The binder covers a surface made of loops and helices on a putative zinc ribbon domain-containing protein from Flavobacterium. On one side, cysteine-bearing loops expose methionine, proline and tyrosine. On the other, a helix runs into a turn carrying leucines, a glutamate and a histidine.

The target sequence is: MENKILCQSCGMPLDTEAVKGTEKNGLKNNEYCKYCYENGAFKDSNMNLDEMRNNVKNQMKKLELHENAIQKAVNILPMLKRWKS

The binder is a nanobody of 124 residues, which starts as: EVQLVESGGGVVQPGRSLRLSCAASGFTLSNNLMHWVRQAPGKGLEWIGYILRSGKTNYNPSLKSLVTISRDDSTNTLYLQMNSLRAEDTAIYYCAKHGSYFFYGDETDFLGYWGKGTLVTVSS

This is the structural model for those sequences.
């Protein structure tokens, strides 16, 4: 598995054009996924980092993914462009 | 080495049932989130459903009444039972091992390893 480009909001891999978010003119965005970013804006612009941590954690727990994968996904979030201070 | 080999496809008449198998090697099925996915000719990928490590299942709402996913841990084999088949169910059927990330509902974008697929043709 090669290095993947990650959504800079939630850490989701951007493997295909289908997962990428869109700009206002409809062009694909290479930094954010469609679940976070559409039509040039974040779908939940009021979400903070702690809420994103909880969302990622809860979604991965529902899928019964292993704790080390959950910890890795949650721990990368502060490093992403959206959340860097 | 992770390998997934689907089997059980073929030509079936409308209204009949078919069970597909997915033999896994290189990893333990019951320790992984596993999916079934299909691709009809000329169409995009369609997620069918998954089975969690606990054995709980979840299905594409449009297919929920027609399909059942199960697994046999002693043979490390995943199954897809399909009932009341129609011509629109003609597709290549794949099993897939989930990658290391979460899933929002467009369910095919983050699947890690895929099998080669098995063709199901529903034809009178």
């Amino acid at each position: 598995m090669e290095n993947k480009i990650l959504c800079q909001s939630c850490g989701m891999p951007l493997d295909t054009e289908a997962v990428k978010g869109t700009e206002k003119n409809g062009l694909k965005n290479n930094e954010y996924c469609k679940y976070c970013y559409e039509n040039g804006a974040f779908k939940d612009s009021n979400m903070n980092l702690d809420e994103m941590r909880n969302n990622v954690k809860n979604q991965m727990k529902k899928l019964e993914l292993h704790e080390n994968a959950i910890q890795k996904a949650v721990n990368i979030l502060p490093m992403l462009k959206r959340w860097k201070s | 080495e992770v390998q997934l080999v689907e089997s059980g496809g073929g030509v079936v008449q409308p209204g009949r049932s078919l069970r597909l198998s997915c033999a896994a090697s290189g990893f333990t099925l019951s320790n992984n989130l596993m999916h079934w996915v299909r691709q009809a000719p000329g169409k995009g990928l369609e997620w069918i459903g998954y089975i969690l490590r606990s054995g709980k299942t979840n299905y594409n709402p449009s297919l929920k009444s027609l399909v059942t996913i199960s697994r046999d841990d002693s043979t490390n084999t995943l199954y897809l039972q399909m009932n009341s088949l129609r011509a629109e169910d003609t597709a290549i059927y794949y099993c897939a091992k989930h990658g290391s990330y979460f899933f929002y509902g467009d369910e095919t974008d983050f699947l890690g390893y895929w099998g080669k697929g098995t063709l199901v043709t529903v034809s009178s």

Numbering is sequential along each chain and follows no antibody scheme. All structures and binding effects here are model predictions, and experiments might show something different.

At the start, the binder's CDR1 and CDR2 loops meet the target's turn, L63 to H66. In CDR3, Y101 lies against target M12 and P13, and F102 occupies a largely nonpolar patch formed by target C10, M12, V56, Q59 and M60. Each mutant is compared with the reference, the best design up to that point.

The first mutant combines F102Y and F103Y, and the modelled interaction gets stronger. Y102 leaves the nonpolar patch to rest on target P13 and hydrogen bond to D15. Position 103, which only grazed target L63, takes its place: Y103 contacts target C10, M12, V56, M60 and A73 and hydrogen bonds to the C10 backbone. The pose shifts, and binder L33 and H98 lose target L65. Tyrosine may suit a greasy surface edged with exposed backbone, though neither swap is tested alone. This mutant becomes the reference.

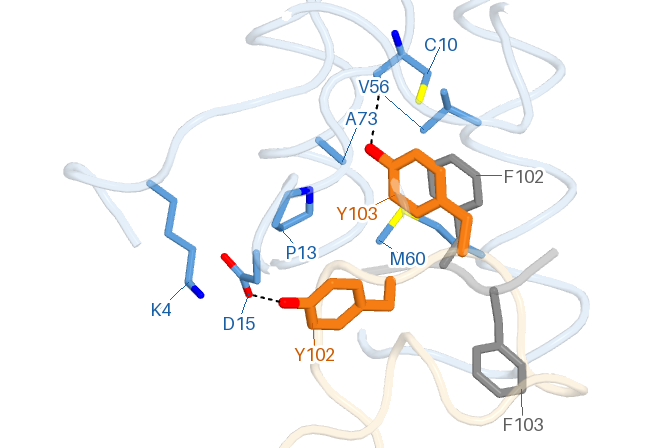
F102Y and F103Y near target C10, P13, D15 and V56, with old side chains gray, new ones orange and target residues blue. Dashes in these pictures mark polar contacts in a single prediction; the text goes by what most predictions agree on, which may be fewer bonds.

Pairing S100F with Y104W is predicted to impair binding severely. F100 settles on target A69, which serine only brushed, and W104 adds target C10, N55 and V56 to the tyrosine's contacts. Meanwhile binder Y101 loses target A69 and K72, and Y103 loses target A73. The larger rings may gain their contacts at their neighbors' expense, and both are discarded.

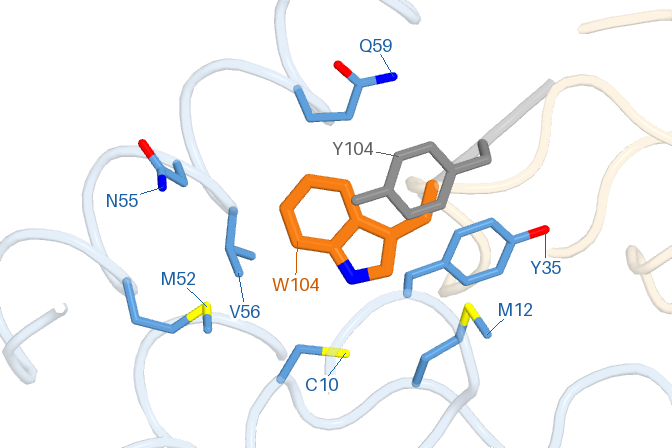
Y104W among target C10, M12, Y35, N55, V56 and Q59.

With R53H, Y103M and F110M, the modelled interface deteriorates sharply. In the reference, R53 hydrogen bonds to target E64, Y103 fills the nonpolar patch, and F110 lies on target M12, V19 and Y35. The mutant cannot be placed reliably, so its contacts are unknown and no single swap can be blamed. The reference stands.

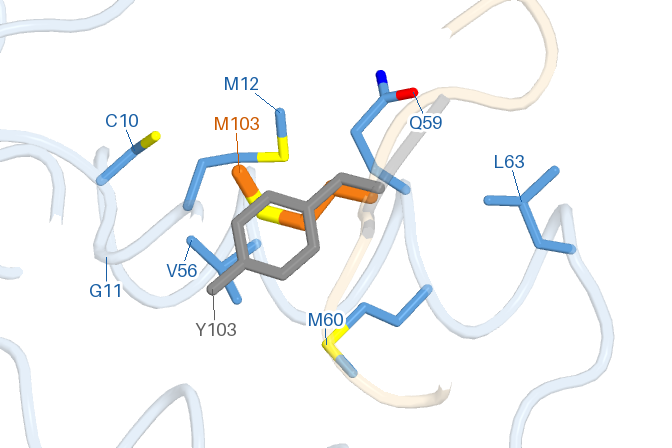
Y103M with target C10, M12, V56 and M60.

The swaps S100D and Y104K are together predicted to boost binding. D100 remains as peripheral as the serine, while K104 keeps target Y35 and gives up M12 and Q59. The binder repositions: L33 and H98 regain target L65, and Y101 leaves target M1, A69 and K72 and hydrogen bonds to the C10 backbone. Y102 now lies on target Q59 and L63, and Y103 on target C10, M52, N55 and V56. The benefit plausibly comes from this rearrangement, since neither new charge forms a salt bridge with the target. Both swaps enter the reference.

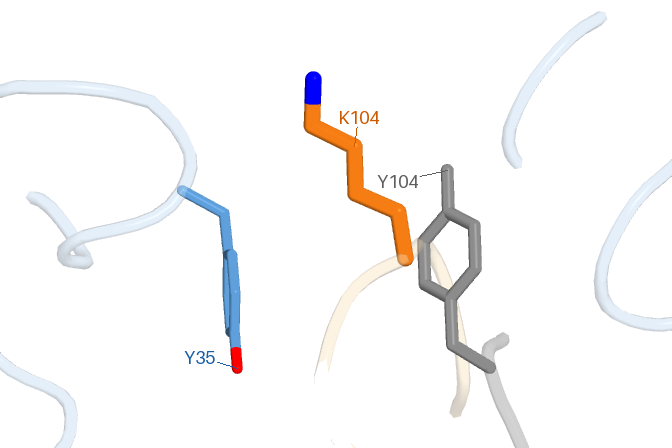
Y104K beside target Y35, with the old binder laid onto the new pose.

Next come D100S and Y103F, and the modelled interaction gets much weaker. Position 100 still hardly meets the target, but F103 withdraws from the tyrosine's site and only skims target Q59. In the shifted pose, binder Y101 loses target C10 and G11. The hydroxyl at 103 may help seat the loop, although the return to serine could also contribute. Neither is kept.

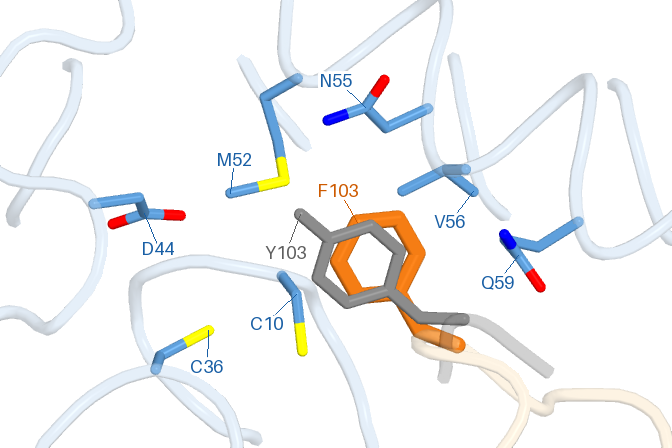
Y103F near target C10, M52, N55, V56 and Q59.

A mutant carrying K104M and G105M is predicted to diminish binding greatly. Position 104 moves from target Y35 to L63, and M105 takes over Y35, which glycine scarcely reached. Binder D100 gains a salt bridge to target K4, but Y101 trades its hydrogen bond to target C10 for one to D15, and L33 and H98 release target L65. The new polar contacts apparently do not repay the displacement, so the reference is unchanged.

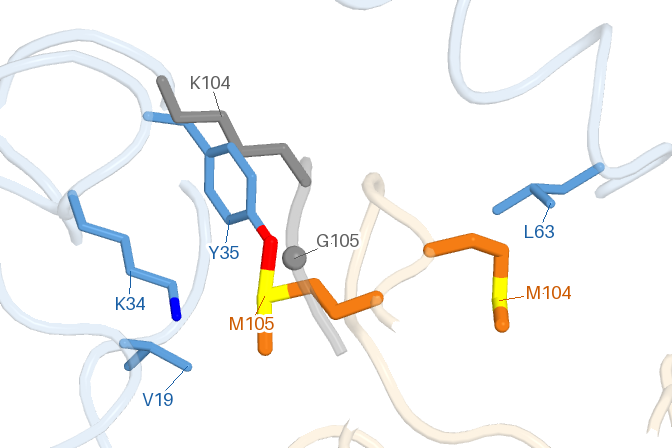
K104M and G105M with target V19, K34, Y35 and L63, the old binder overlaid on the new pose.

When G99T and G105S are introduced, the modelled interface deteriorates badly. The glycines only brushed target L65 and Y35, respectively; T99 has no lasting contact, and S105 meets target L63. The pose moves, separating binder Y101 from target C10 and binder H98 from target L65. Glycine allows backbone angles that other residues resist, so these positions may shape CDR3. Both glycines stay.

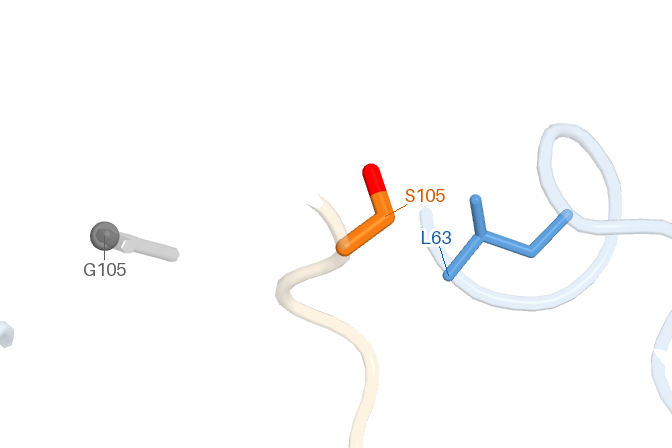
G105S beside target L63, with the old binder superimposed on the new pose.

Under D100E and Y101F, the modelled interaction gets weaker. E100 stays at the margin. F101 keeps target P13 and A73 but exchanges C10, G11 and M12 for M1, A69 and K72. The hydrogen bond to the target's C10 backbone is gone, suggesting that the tyrosine hydroxyl helps hold the ring against that loop. The reference is retained.

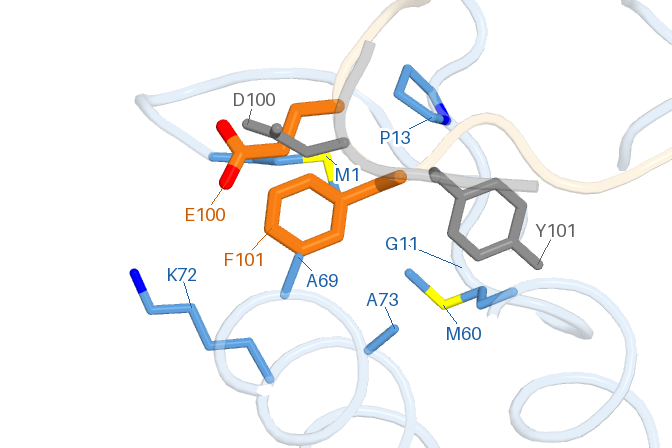
Y101F and D100E among target M1, P13, A69, K72 and A73.

Combining L52Y, R53T and D100F is predicted to impair binding heavily. Binder L52 and R53 ordinarily cover target L63, E64 and H66, while D100 sits loosely near target A69. No dependable pose emerges, so a disturbed fit at the turn is only a possible explanation. The swaps are dropped.

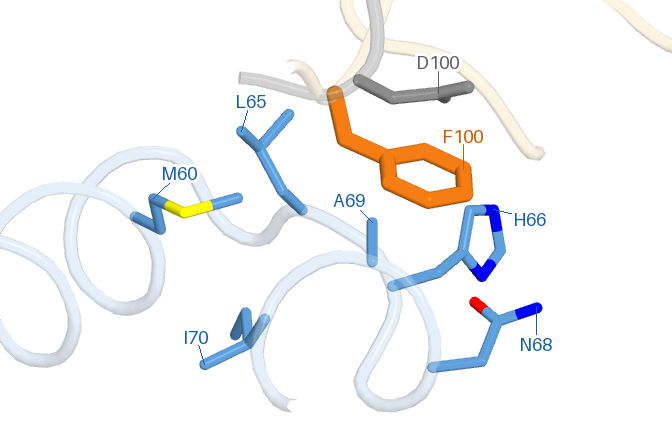
D100F near target M60, L65, H66 and A69, with the mutant laid onto the earlier design's pose.

Y50T with D100L makes the modelled interaction far weaker. Threonine removes a ring that rested on target L63, and leucine replaces a peripheral charge with a greasy group. The mutant's placement is too uncertain for contacts to explain the loss, and the reference holds.

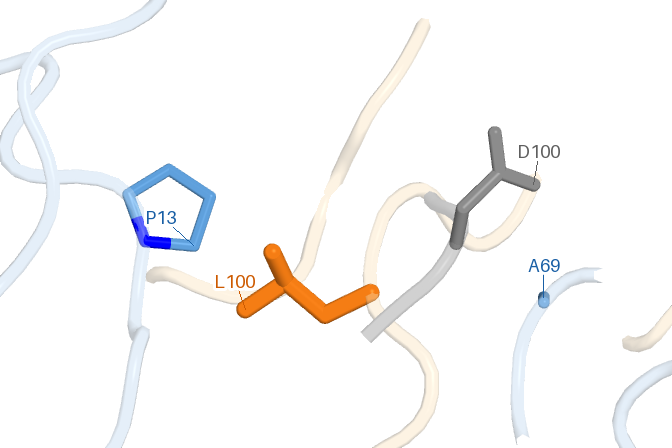
D100L near target P13 and A69, with the mutant overlaid on the earlier design's pose.

The set Y101K, Y102F and Y103F is predicted to diminish binding by a wide margin. K101 forms a salt bridge with target D15 in place of the hydrogen bond to C10. F102 moves from target Q59 and L63 into the nonpolar patch, and F103 contacts target C10, M12, Y35, N55 and Q59. As the pose shifts, binder K104 and D106 lose their respective packing and hydrogen bond with target Y35. Well-packed rings seem insufficient when the rest of the loop is dislodged. Nothing is carried forward.

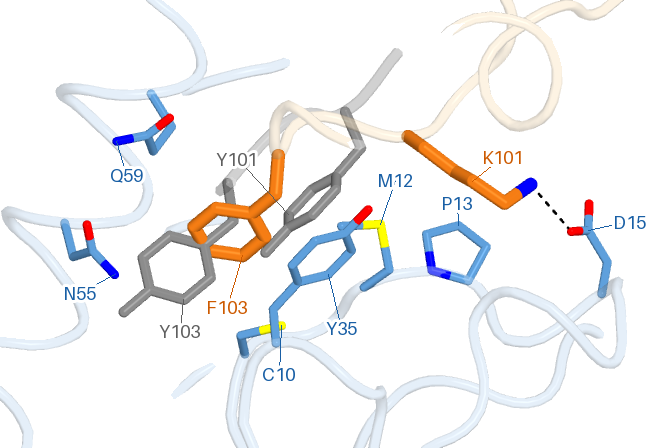
Y101K and Y103F with target C10, M12, D15, Y35 and N55.

After L33W, L52H and Y103M, the modelled interface deteriorates steeply. The binder's leucines had covered target L63 to L65, and Y103 had bridged target C10 and the helix. Both sides of the interface are thus altered at once, and without a trustworthy pose their effects cannot be separated. The reference remains.

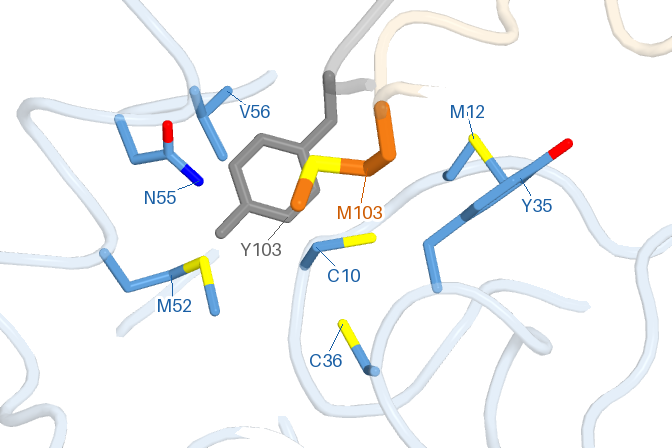
Y103M among target C10, M52, N55 and V56.

Making just Y102F and Y103F is predicted to impair binding strongly. F102 leaves target Q59 and L63 for C10, M12, V56 and M60, while F103 abandons its site for target L63. This resembles the starting arrangement. Only hydroxyls are removed, and neither has a hydrogen bond to the target in the reference, so they may instead influence which ring enters the patch. The tyrosines are kept.

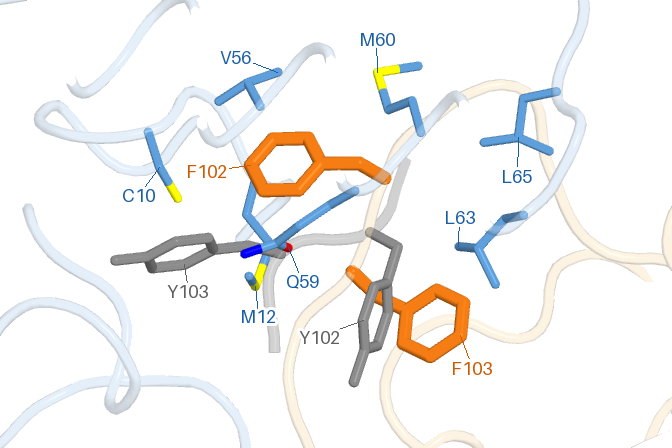
Y102F and Y103F near target C10, M12, V56 and L63, with the old binder laid onto the new pose.

For Y101E, D106E and F110M, the modelled interaction gets much weaker. E101 pairs with target K4 and keeps P13, but no longer bonds to C10. Binder D106 had a backbone hydrogen bond to target Y35, and F110 lay on target M12 and Y35; neither replacement holds a steady contact. Binder Y102 also loses target Q59 and L63 as the pose changes. A salt bridge appears to be poor compensation, and the mutant is set aside.

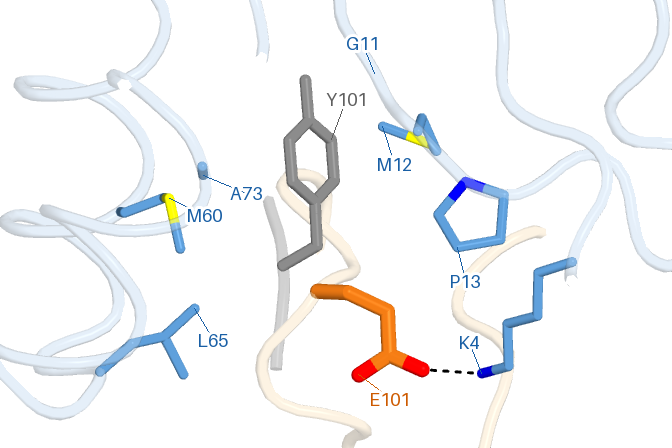
Y101E with target K4, G11, M12 and P13.

With L52M, T108V and G112D, the modelled interface improves. Binder M52 covers target L63 and E64 just as leucine did, and positions 108 and 112 have no stable target contact before or after. Binder D100 now rests on target A69. These contacts do little to explain the gain, which might reflect loop shape or the fit of a more flexible side chain. All three swaps join the reference.

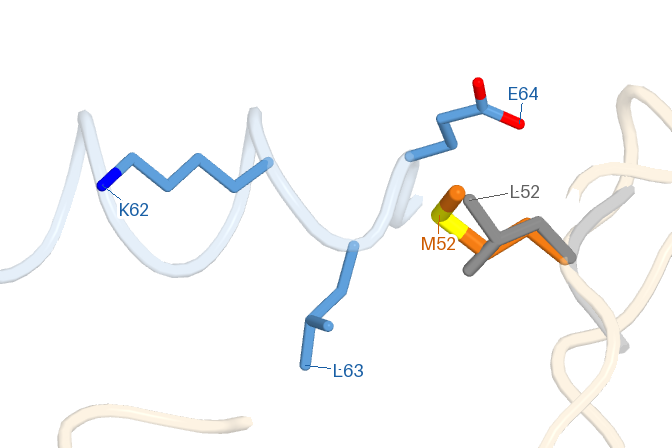
L52M beside target K62, L63 and E64.

Adding D100Q and G105I is predicted to diminish binding sharply. Q100 keeps target A69, but I105 lands on target L63, away from the glycine's place near Y35. The pose shifts, binder L33 and H98 lose target L65, and Y101 loses its hydrogen bond to target C10. Methionine, serine and isoleucine at 105 all accompany this lost bond, which suggests a need for glycine, though each comes with another swap. The reference is kept.

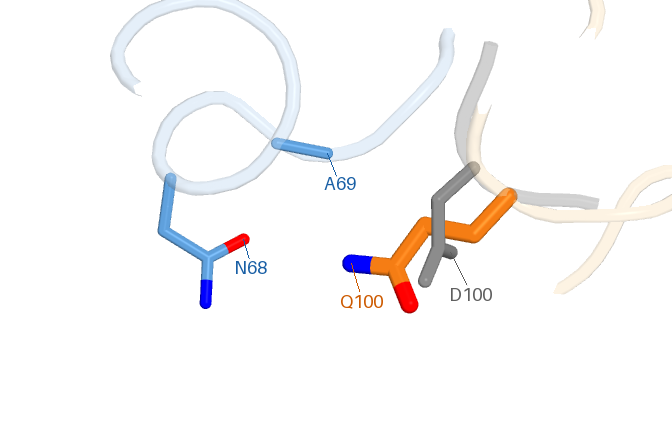
D100Q beside target N68 and A69.

The best design overall carries L52M, S100D, F102Y, F103Y, Y104K, T108V and G112D. Its interface is modelled with confidence, and its predicted binding is far better than that of the start.

Its sequence is: EVQLVESGGGVVQPGRSLRLSCAASGFTLSNNLMHWVRQAPGKGLEWIGYIMRSGKTNYNPSLKSLVTISRDDSTNTLYLQMNSLRAEDTAIYYCAKHGDYYYKGDEVDFLDYWGKGTLVTVSS

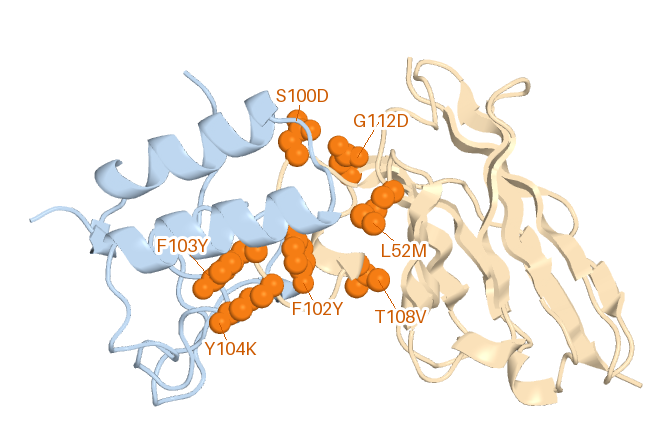
The whole final complex, with the target pale blue, the binder pale orange and side chains that differ from the start as orange spheres.

Against this target, the predictions favor tyrosines at binder positions 101 to 103: Y101 along the target's C10 to P13 loop and bonded to its backbone, Y102 on target Q59 and L63, and Y103 between target C10 and the helix around V56. At the target's L63 to H66 turn, they favor keeping the packing of binder L33, Y50 and H98, a nonpolar side chain at 52, and the hydrogen bonds of N31, R53 and S54. Target Y35 is held by binder K104, D106, D109 and F110, with D109 also pairing with target K34. Aspartate at 100 and lysine at 104 are favored as a pair.

The models argue against replacing the central tyrosines, even with phenylalanine, against bulky nonpolar groups at 100 or 104, and against giving up glycine at 99 or 105. These lessons come from combined swaps, so they apply less certainly to any one position. Across the mutants, a new contact or salt bridge is seldom favored when it pulls CDR3 out of this arrangement.